# Mutating a minibinder against a HEPN domain-containing protein

The target was a HEPN domain-containing protein from Prolixibacteraceae.

Target sequence: MANWTKYMDEADSYAKAAVGSYKKEKLGSLVVYNVLSMAVENYLTALCVSTGELPEHSGITSMLRQVGKKMEIPEEFLVEARFLNRFMNFCSLEVLETLEPTREELSRMLDFTNALKEYCNAALVEEESV

Starting binder sequence: SKERIKKIIDHYRELLLAGLSRKLIMKIYLMIIFVRWSGDEEIIAELYDIVSTGKANDEKAVDKLLNKVQEIMNSPN

In silico complex, binder last:
């Protein structure tokens, strides 16, 4: 079994939960955001591992740049990663001062998550099947 | 309860200072945000146990509780 598959499996699970949570509108925006951000981090970890390198730094823009040294990454991924990072605040417990994404911002983040999923499938899963 | 959630947050800050891994920190943070939004007393009690008793370094214990949270998030209305 390829060493990136567990990260893909985890990412797919988080992505499914994020989409479901977004559609239900019953869960808070920060819950949806934190679930989708875990999906993104796992997809990027899978890509890093696939190149034979563990992530040198833990952060979505850092991992994306690391992958970009070995693979052709769509330029918009860095833009979307920076956008997503604006809301990351798991090192702070001042929840009332945390930026809460709007539904439109969450939708944009979910589009990015899906684009990253499709990229990972094309780069990792479909290549292996050949 | 709000008081137990405040204690959970206090323990979470101690875990940050102690250098808990990013992966575990993100998982615990998600569960804190979830209980703060939901008020789910069963999840609050289990999360408190994790952060207060050193189980935060036990990835299996953390993942077991996170799976429960994800099941709630994925359940139909």
């Amino acid at each position: 079994m390829a060493n990136w598959t567990k990260y893909m499996d985890e990412a797919d699970s988080y992505a499914k939960a994020a989409v479901g949570s977004y559609k239900k509108e019953k869960l808070g925006s920060l819950v949806v955001y934190n679930v989708l951000s875990m999906a993104v981090e796992n997809y990027l970890t899978a890509l890093c591992v696939s190149t034979g390198e563990l992530p040198e730094h833990s952060g979505i823009t850092s991992m994306l740049r690391q992958v970009g040294k070995k693979m052709e990454i769509p330029e918009e991924f860095l833009v979307e990663a920076r956008f997503l990072n604006r809301f990351m605040n798991f090192c702070s417990l001042e929840v009332l001062e945390t930026l809460e994404p709007t539904r439109e911002e969450l939708s944009r983040m979910l589009d990015f998550t899906n684009a990253l999923k499709e990229y990972c499938n094309a780069a990792l899963v479909e290549e292996e099947s050949v | 309860s709000k008081e137990r959630i405040k204690k959970i947050i206090d323990h979470y800050r101690e875990l940050l200072l102690a250098g808990l891994s990013r992966k575990l920190i993100m998982k615990i943070y998600l569960m804190i945000i979830f209980v703060r939004w939901s008020g789910d007393e069963e999840i609050i009690a289990e999360l408190y146990d994790i952060v207060s008793t050193g189980k935060a370094n036990d990835e299996k214990a953390v993942d077991k509780l996170l799976n429960k949270v994800q099941e709630i998030m994925n359940s139909p209305n």

All structures were predicted and all binding outcomes came from scoring their interfaces, so nothing here was measured.

## Round 1: I33L

I33L, in the binder's second helix, was superior by the score to the starting design. Ile33 had rested against target Leu30 and Val31, whereas Leu33 kept the first contact and exchanged the second for Asn34. Moving the side-chain branch outward may have improved the fit, although contacts on the binder's fourth helix also changed. This variant became the reference, the best design so far and the basis for the next mutation.

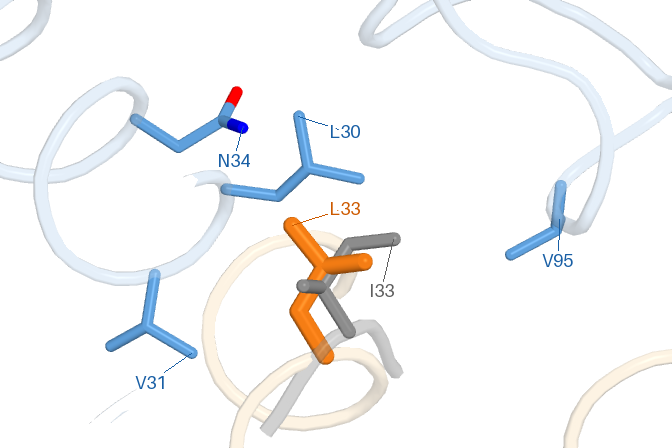
I33L is shown with the old side chain gray, the new one orange, and target Leu30, Val31, Asn34 and Val95 blue. Each close-up shows one of several predicted models, with close polar atoms joined by dashes; some don't hold up in repeat predictions, and the text doesn't count them.

## Round 2: Y12E and R22K

Pairing Y12E in the first helix with R22K in the second gave a far inferior score, and both were dropped. Binder Tyr12 had hydrogen-bonded to the backbone of target Phe90, while Arg22 had formed a salt bridge with target Glu41 and a hydrogen bond to Ser58. The variant could not be placed reliably. Losing the aromatic ring or arginine's broad hydrogen-bonding group could have been responsible.

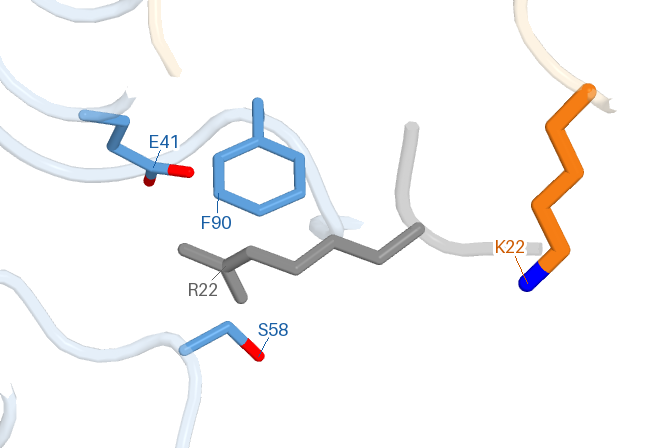
R22K is overlaid on the earlier design's pose, beside target Glu41, Ser58 and Phe90.

## Round 3: R22Y and L30F

The second-helix mutations R22Y and L30F were far inferior to the reference, which stood. Binder Leu30 had nestled among target Val31, Asn34, Val35 and Met38. Phenylalanine may have crowded that patch, and tyrosine lacked the charge to pair with target Glu41, but no dependable binding arrangement emerged to test either idea.

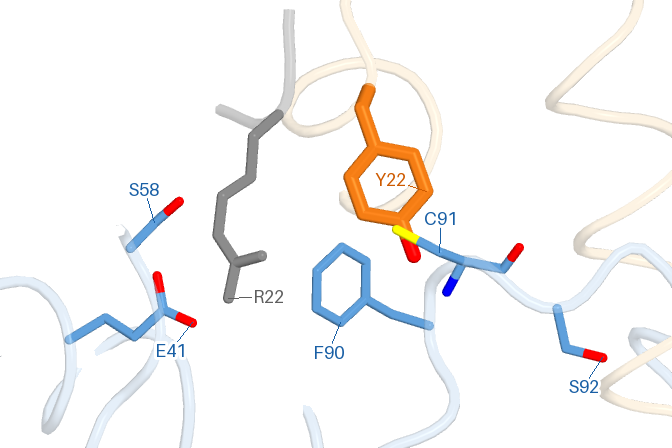
R22Y is superimposed on the earlier design's pose, near target Glu41, Ser58, Phe90 and Cys91.

## Round 4: W37D and Q70V

With W37D in the second helix and Q70V in the fourth, the design was far superior by the score. Trp37 had lain against target Lys26 and Leu27, hydrogen-bonding to the Lys26 backbone. Asp37 kept the Leu27 contact and bonded to the backbone of target Gly28 instead. Val70 gave up glutamine's hydrogen bond to target Ser13 but stayed against Tyr14.

A short polar group plausibly suited the target's loop, and a compact hydrophobic one its aromatic ring, though their contributions could not be separated. Both entered the reference.

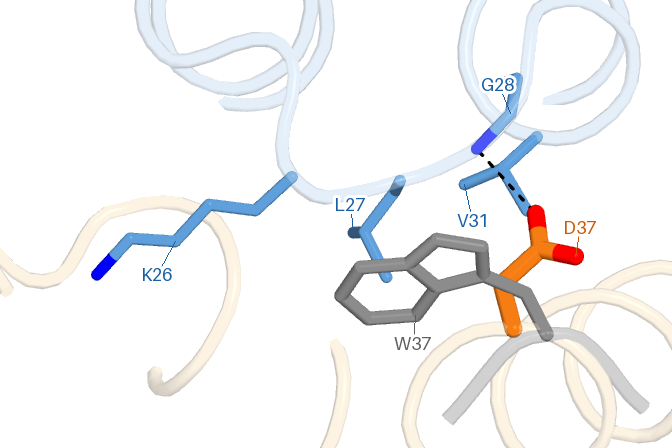
W37D appears with target Lys26, Leu27, Gly28 and Val31.

## Round 5: R13K

R13K, in the first helix, left the score essentially unchanged and was not kept. Arg13 had hydrogen-bonded to the backbone of target Leu93, while Lys13 simply leaned on that residue. Another long, positive side chain apparently served equally well.

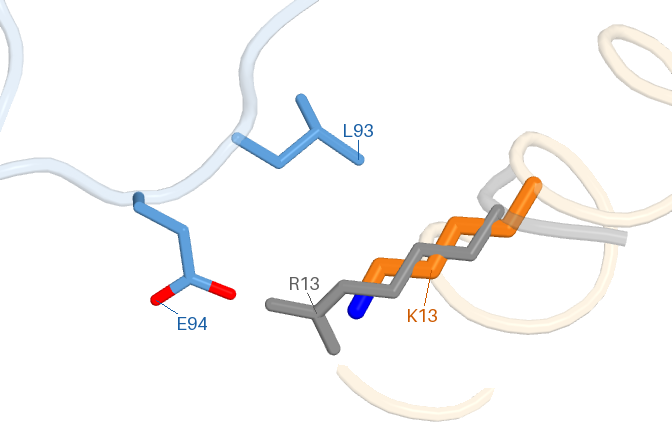
R13K is drawn beside target Leu93 and Glu94.

## Round 6: V70I and N74A

The fourth-helix pair V70I and N74A proved superior by the score and was carried forward. Ile70 retained valine's contact with target Tyr14 and also reached Ala17. Ala74 stayed against target Lys16 but lost asparagine's packing and hydrogen bond with Ala17. Isoleucine's extra carbon may have covered this helix better as its neighbor shrank. Elsewhere, binder Ile9 and Tyr12 gained contact with target Leu93, so the benefit need not have been local.

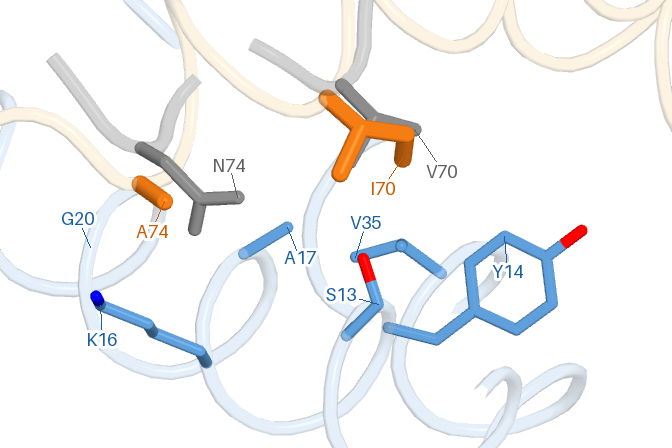
V70I and N74A are shown with target residues including Tyr14, Lys16 and Ala17.

## Round 7: L66R

L66R, in the fourth helix, scored level with the reference. Like leucine, Arg66 touched target Tyr14, and it added a hydrogen bond to that residue and a salt bridge to target Glu10. The cost of taking charged groups out of water may have offset these gains. Leucine stayed.

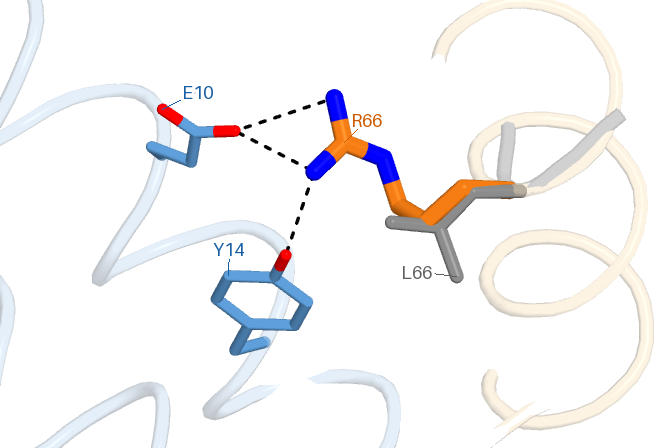
L66R is pictured with target Glu10 and Tyr14.

## Round 8: Y29F

The score was about the same after Y29F in the second helix, so tyrosine was retained. Removing the hydroxyl eliminated hydrogen bonds to target Asn89 and the Ser92 backbone. The ring still met target Asn34, Asn89, Cys91, Ser92 and Leu93, and added Leu96, suggesting that its packing mattered more than those bonds.

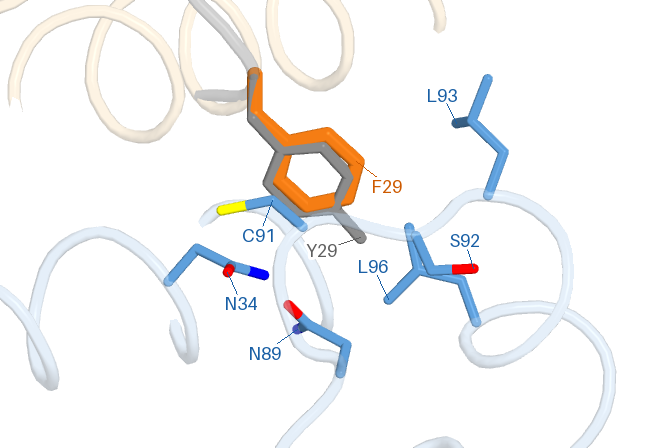
Y29F sits among target Asn34, Asn89, Cys91, Ser92, Leu93 and Leu96.

## Round 9: D37Q and I70Y

Combining D37Q with I70Y made the design far inferior by the score, and neither was kept. Gln37 still touched target Leu27 but lacked aspartate's bond to the Gly28 backbone. Tyr70 remained on target Ala17 while trading Tyr14 for Ser13. Several binder contacts with target Cys91 also disappeared, so one or both larger side chains may have disturbed the overall seating.

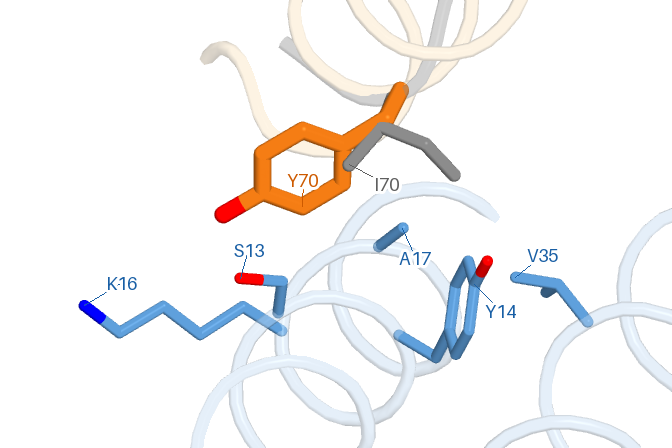
I70Y is displayed near target Ser13, Tyr14, Lys16, Ala17 and Val35.

## Round 10: L30E

L30E was neither superior nor inferior by the score, and the reference kept leucine. Binder Glu30 preserved the contacts with target Val31 and Val35, lost Met38, and hydrogen-bonded to Asn34 and the Val35 backbone. Those bonds perhaps compensated for placing a charge on a largely hydrophobic patch.

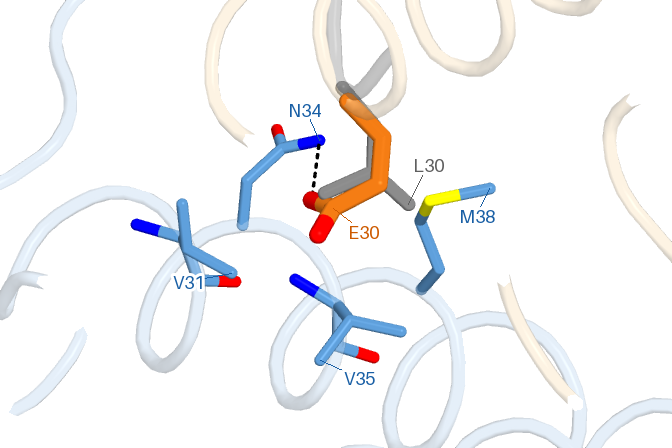
L30E is shown against target Val31, Asn34, Val35 and Met38.

## Round 11: L30Y and M73R

A far inferior score followed L30Y and the fourth-helix mutation M73R, and both were discarded. Binder Leu30 had occupied the patch around target Val35, while Met73 had touched target Ala17 and made backbone hydrogen bonds with Ser21 and Lys24. The variant's placement was too uncertain to read. Aromatic bulk at one position or a new charge at the other might have interfered.

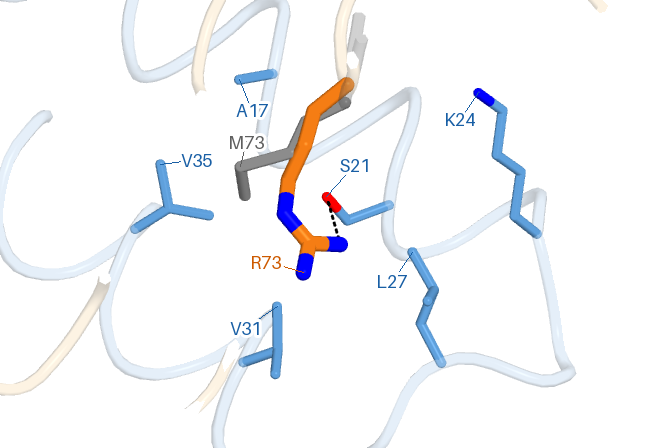
M73R appears with target residues including Ala17, Ser21 and Lys24.

## Round 12: M26Y

M26Y, in the second helix, roughly tied with the reference and was not adopted. Tyrosine lay against target Cys91 just as methionine had, suggesting room for a ring. Binder Arg22 lost its salt bridge to target Glu41 without a net penalty, a reason not to blame rounds 2 and 3 on that bridge alone.

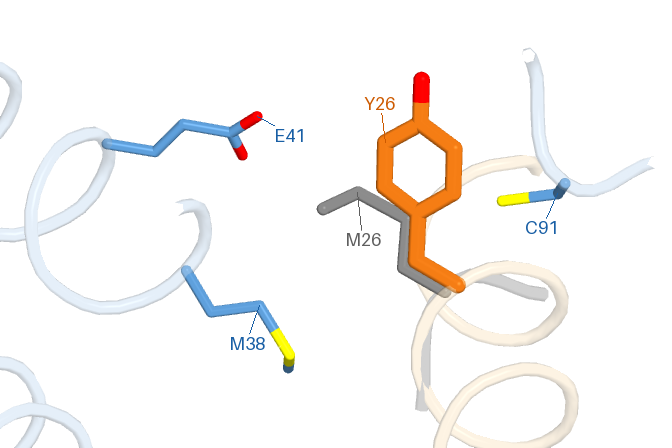
M26Y is drawn with target Met38, Glu41 and Cys91.

## Round 13: N57Y and I70L

Together, N57Y and I70L made no appreciable difference to the score, leaving the reference in place. Binder position 57, in a loop, had no consistent target contact before or after. Leu70 reproduced isoleucine's contacts with target Tyr14 and Ala17, as might be expected of an equally sized aliphatic residue.

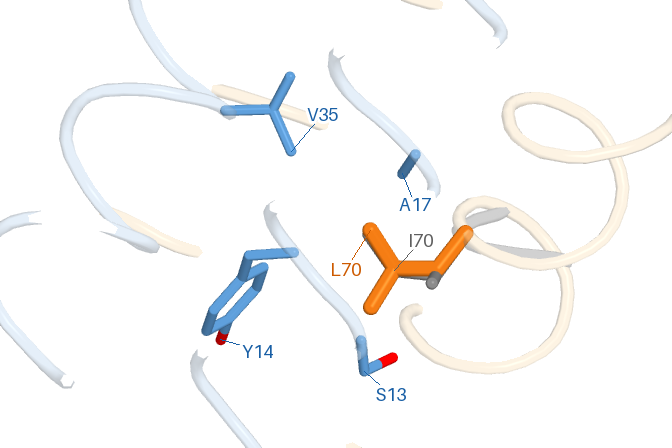
I70L is pictured beside target Ser13, Tyr14, Ala17 and Val35.

## Round 14: D37S

D37S scored on a par with the reference, and aspartate remained. Ser37 still touched target Leu27 and hydrogen-bonded to its backbone rather than that of Gly28. This suggested that a short side chain able to bond to the loop was sufficient, with or without negative charge.

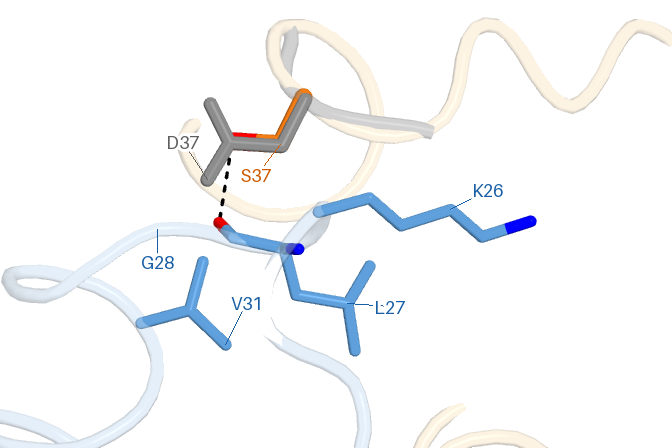
D37S is shown alongside target Lys26, Leu27, Gly28 and Val31.

## Round 15: F34I and A74M

F34I in the second helix and A74M in the fourth were jointly inferior by the score and were set aside. Binder position 34 switched from target Leu27 to Val31, and position 74 from target Lys16 to Ala17 and Val35. The binder shifted, and its Arg13 lost a salt bridge with target Glu94. Either the missing ring or the longer methionine could have prompted the move.

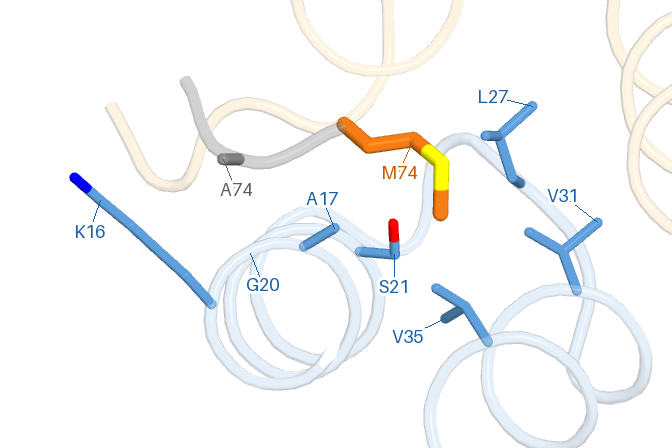
A74M is displayed with target residues including Lys16, Ala17 and Val35.

## Round 16: R36Q and M73Q

The variant carrying R36Q and M73Q was comparable by the score and did not replace the reference. Binder position 36, in the second helix, only grazed target Leu93 in either form. Gln73 preserved methionine's contact with target Ala17 and the backbone bonds with Ser21 and Lys24, which probably explained the tolerance. An extra hydrogen bond to Ser21 brought no evident gain.

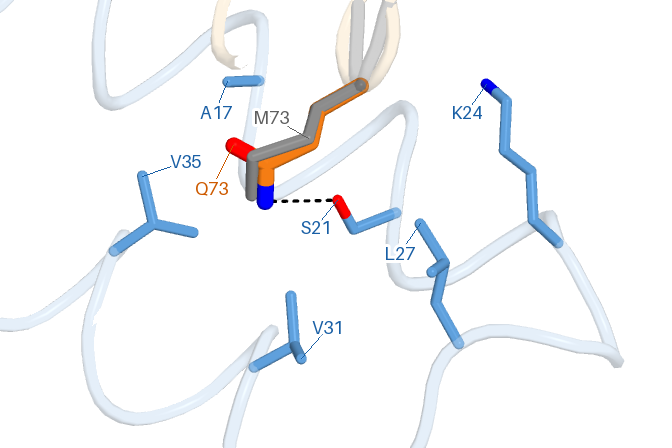
M73Q is seen near target residues including Ala17, Ser21 and Lys24.

## The best design

The round 6 design was best overall and far superior to the start by the score. It carried I33L, W37D, Q70I and N74A, and its interface was predicted with confidence.

Final binder sequence: SKERIKKIIDHYRELLLAGLSRKLIMKIYLMILFVRDSGDEEIIAELYDIVSTGKANDEKAVDKLLNKVIEIMASPN

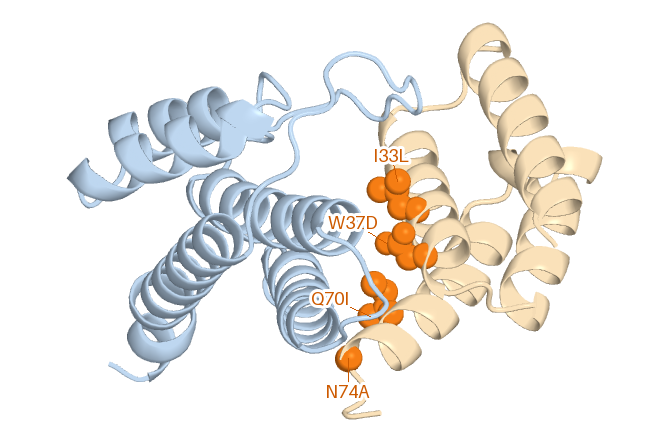
The whole final complex shows the target in pale blue, the binder in pale orange, and side chains that differ from the start as orange spheres.

## What this target wants from a binder

The predictions favored an interface carried by the binder's second and fourth helices, with help from the first around target Leu93. On the second helix, they favored leucine at 33 against target Leu30 and Asn34, and a short hydrogen-bonding residue, aspartate or serine, at 37 beside the target's Leu27–Gly28 loop. Either tyrosine or phenylalanine at 29 covered the target's Asn89–Leu93 stretch, and position 30 accepted leucine or glutamate.

On the fourth helix, they favored isoleucine or leucine at 70 against target Tyr14 and Ala17, accompanied by alanine at 74. Methionine and glutamine both preserved the backbone bonds at 73. Extra polar contacts at 66 or 73 did not improve predicted binding.

The predictions disfavored variants that replaced binder Tyr12, Arg22 or Phe34, put aromatic rings at 30 or 70, or introduced Gln37, Arg73 or Met74. Each of these warnings came from paired mutations, so the evidence was against those combinations, and each individual change remained only a suspect.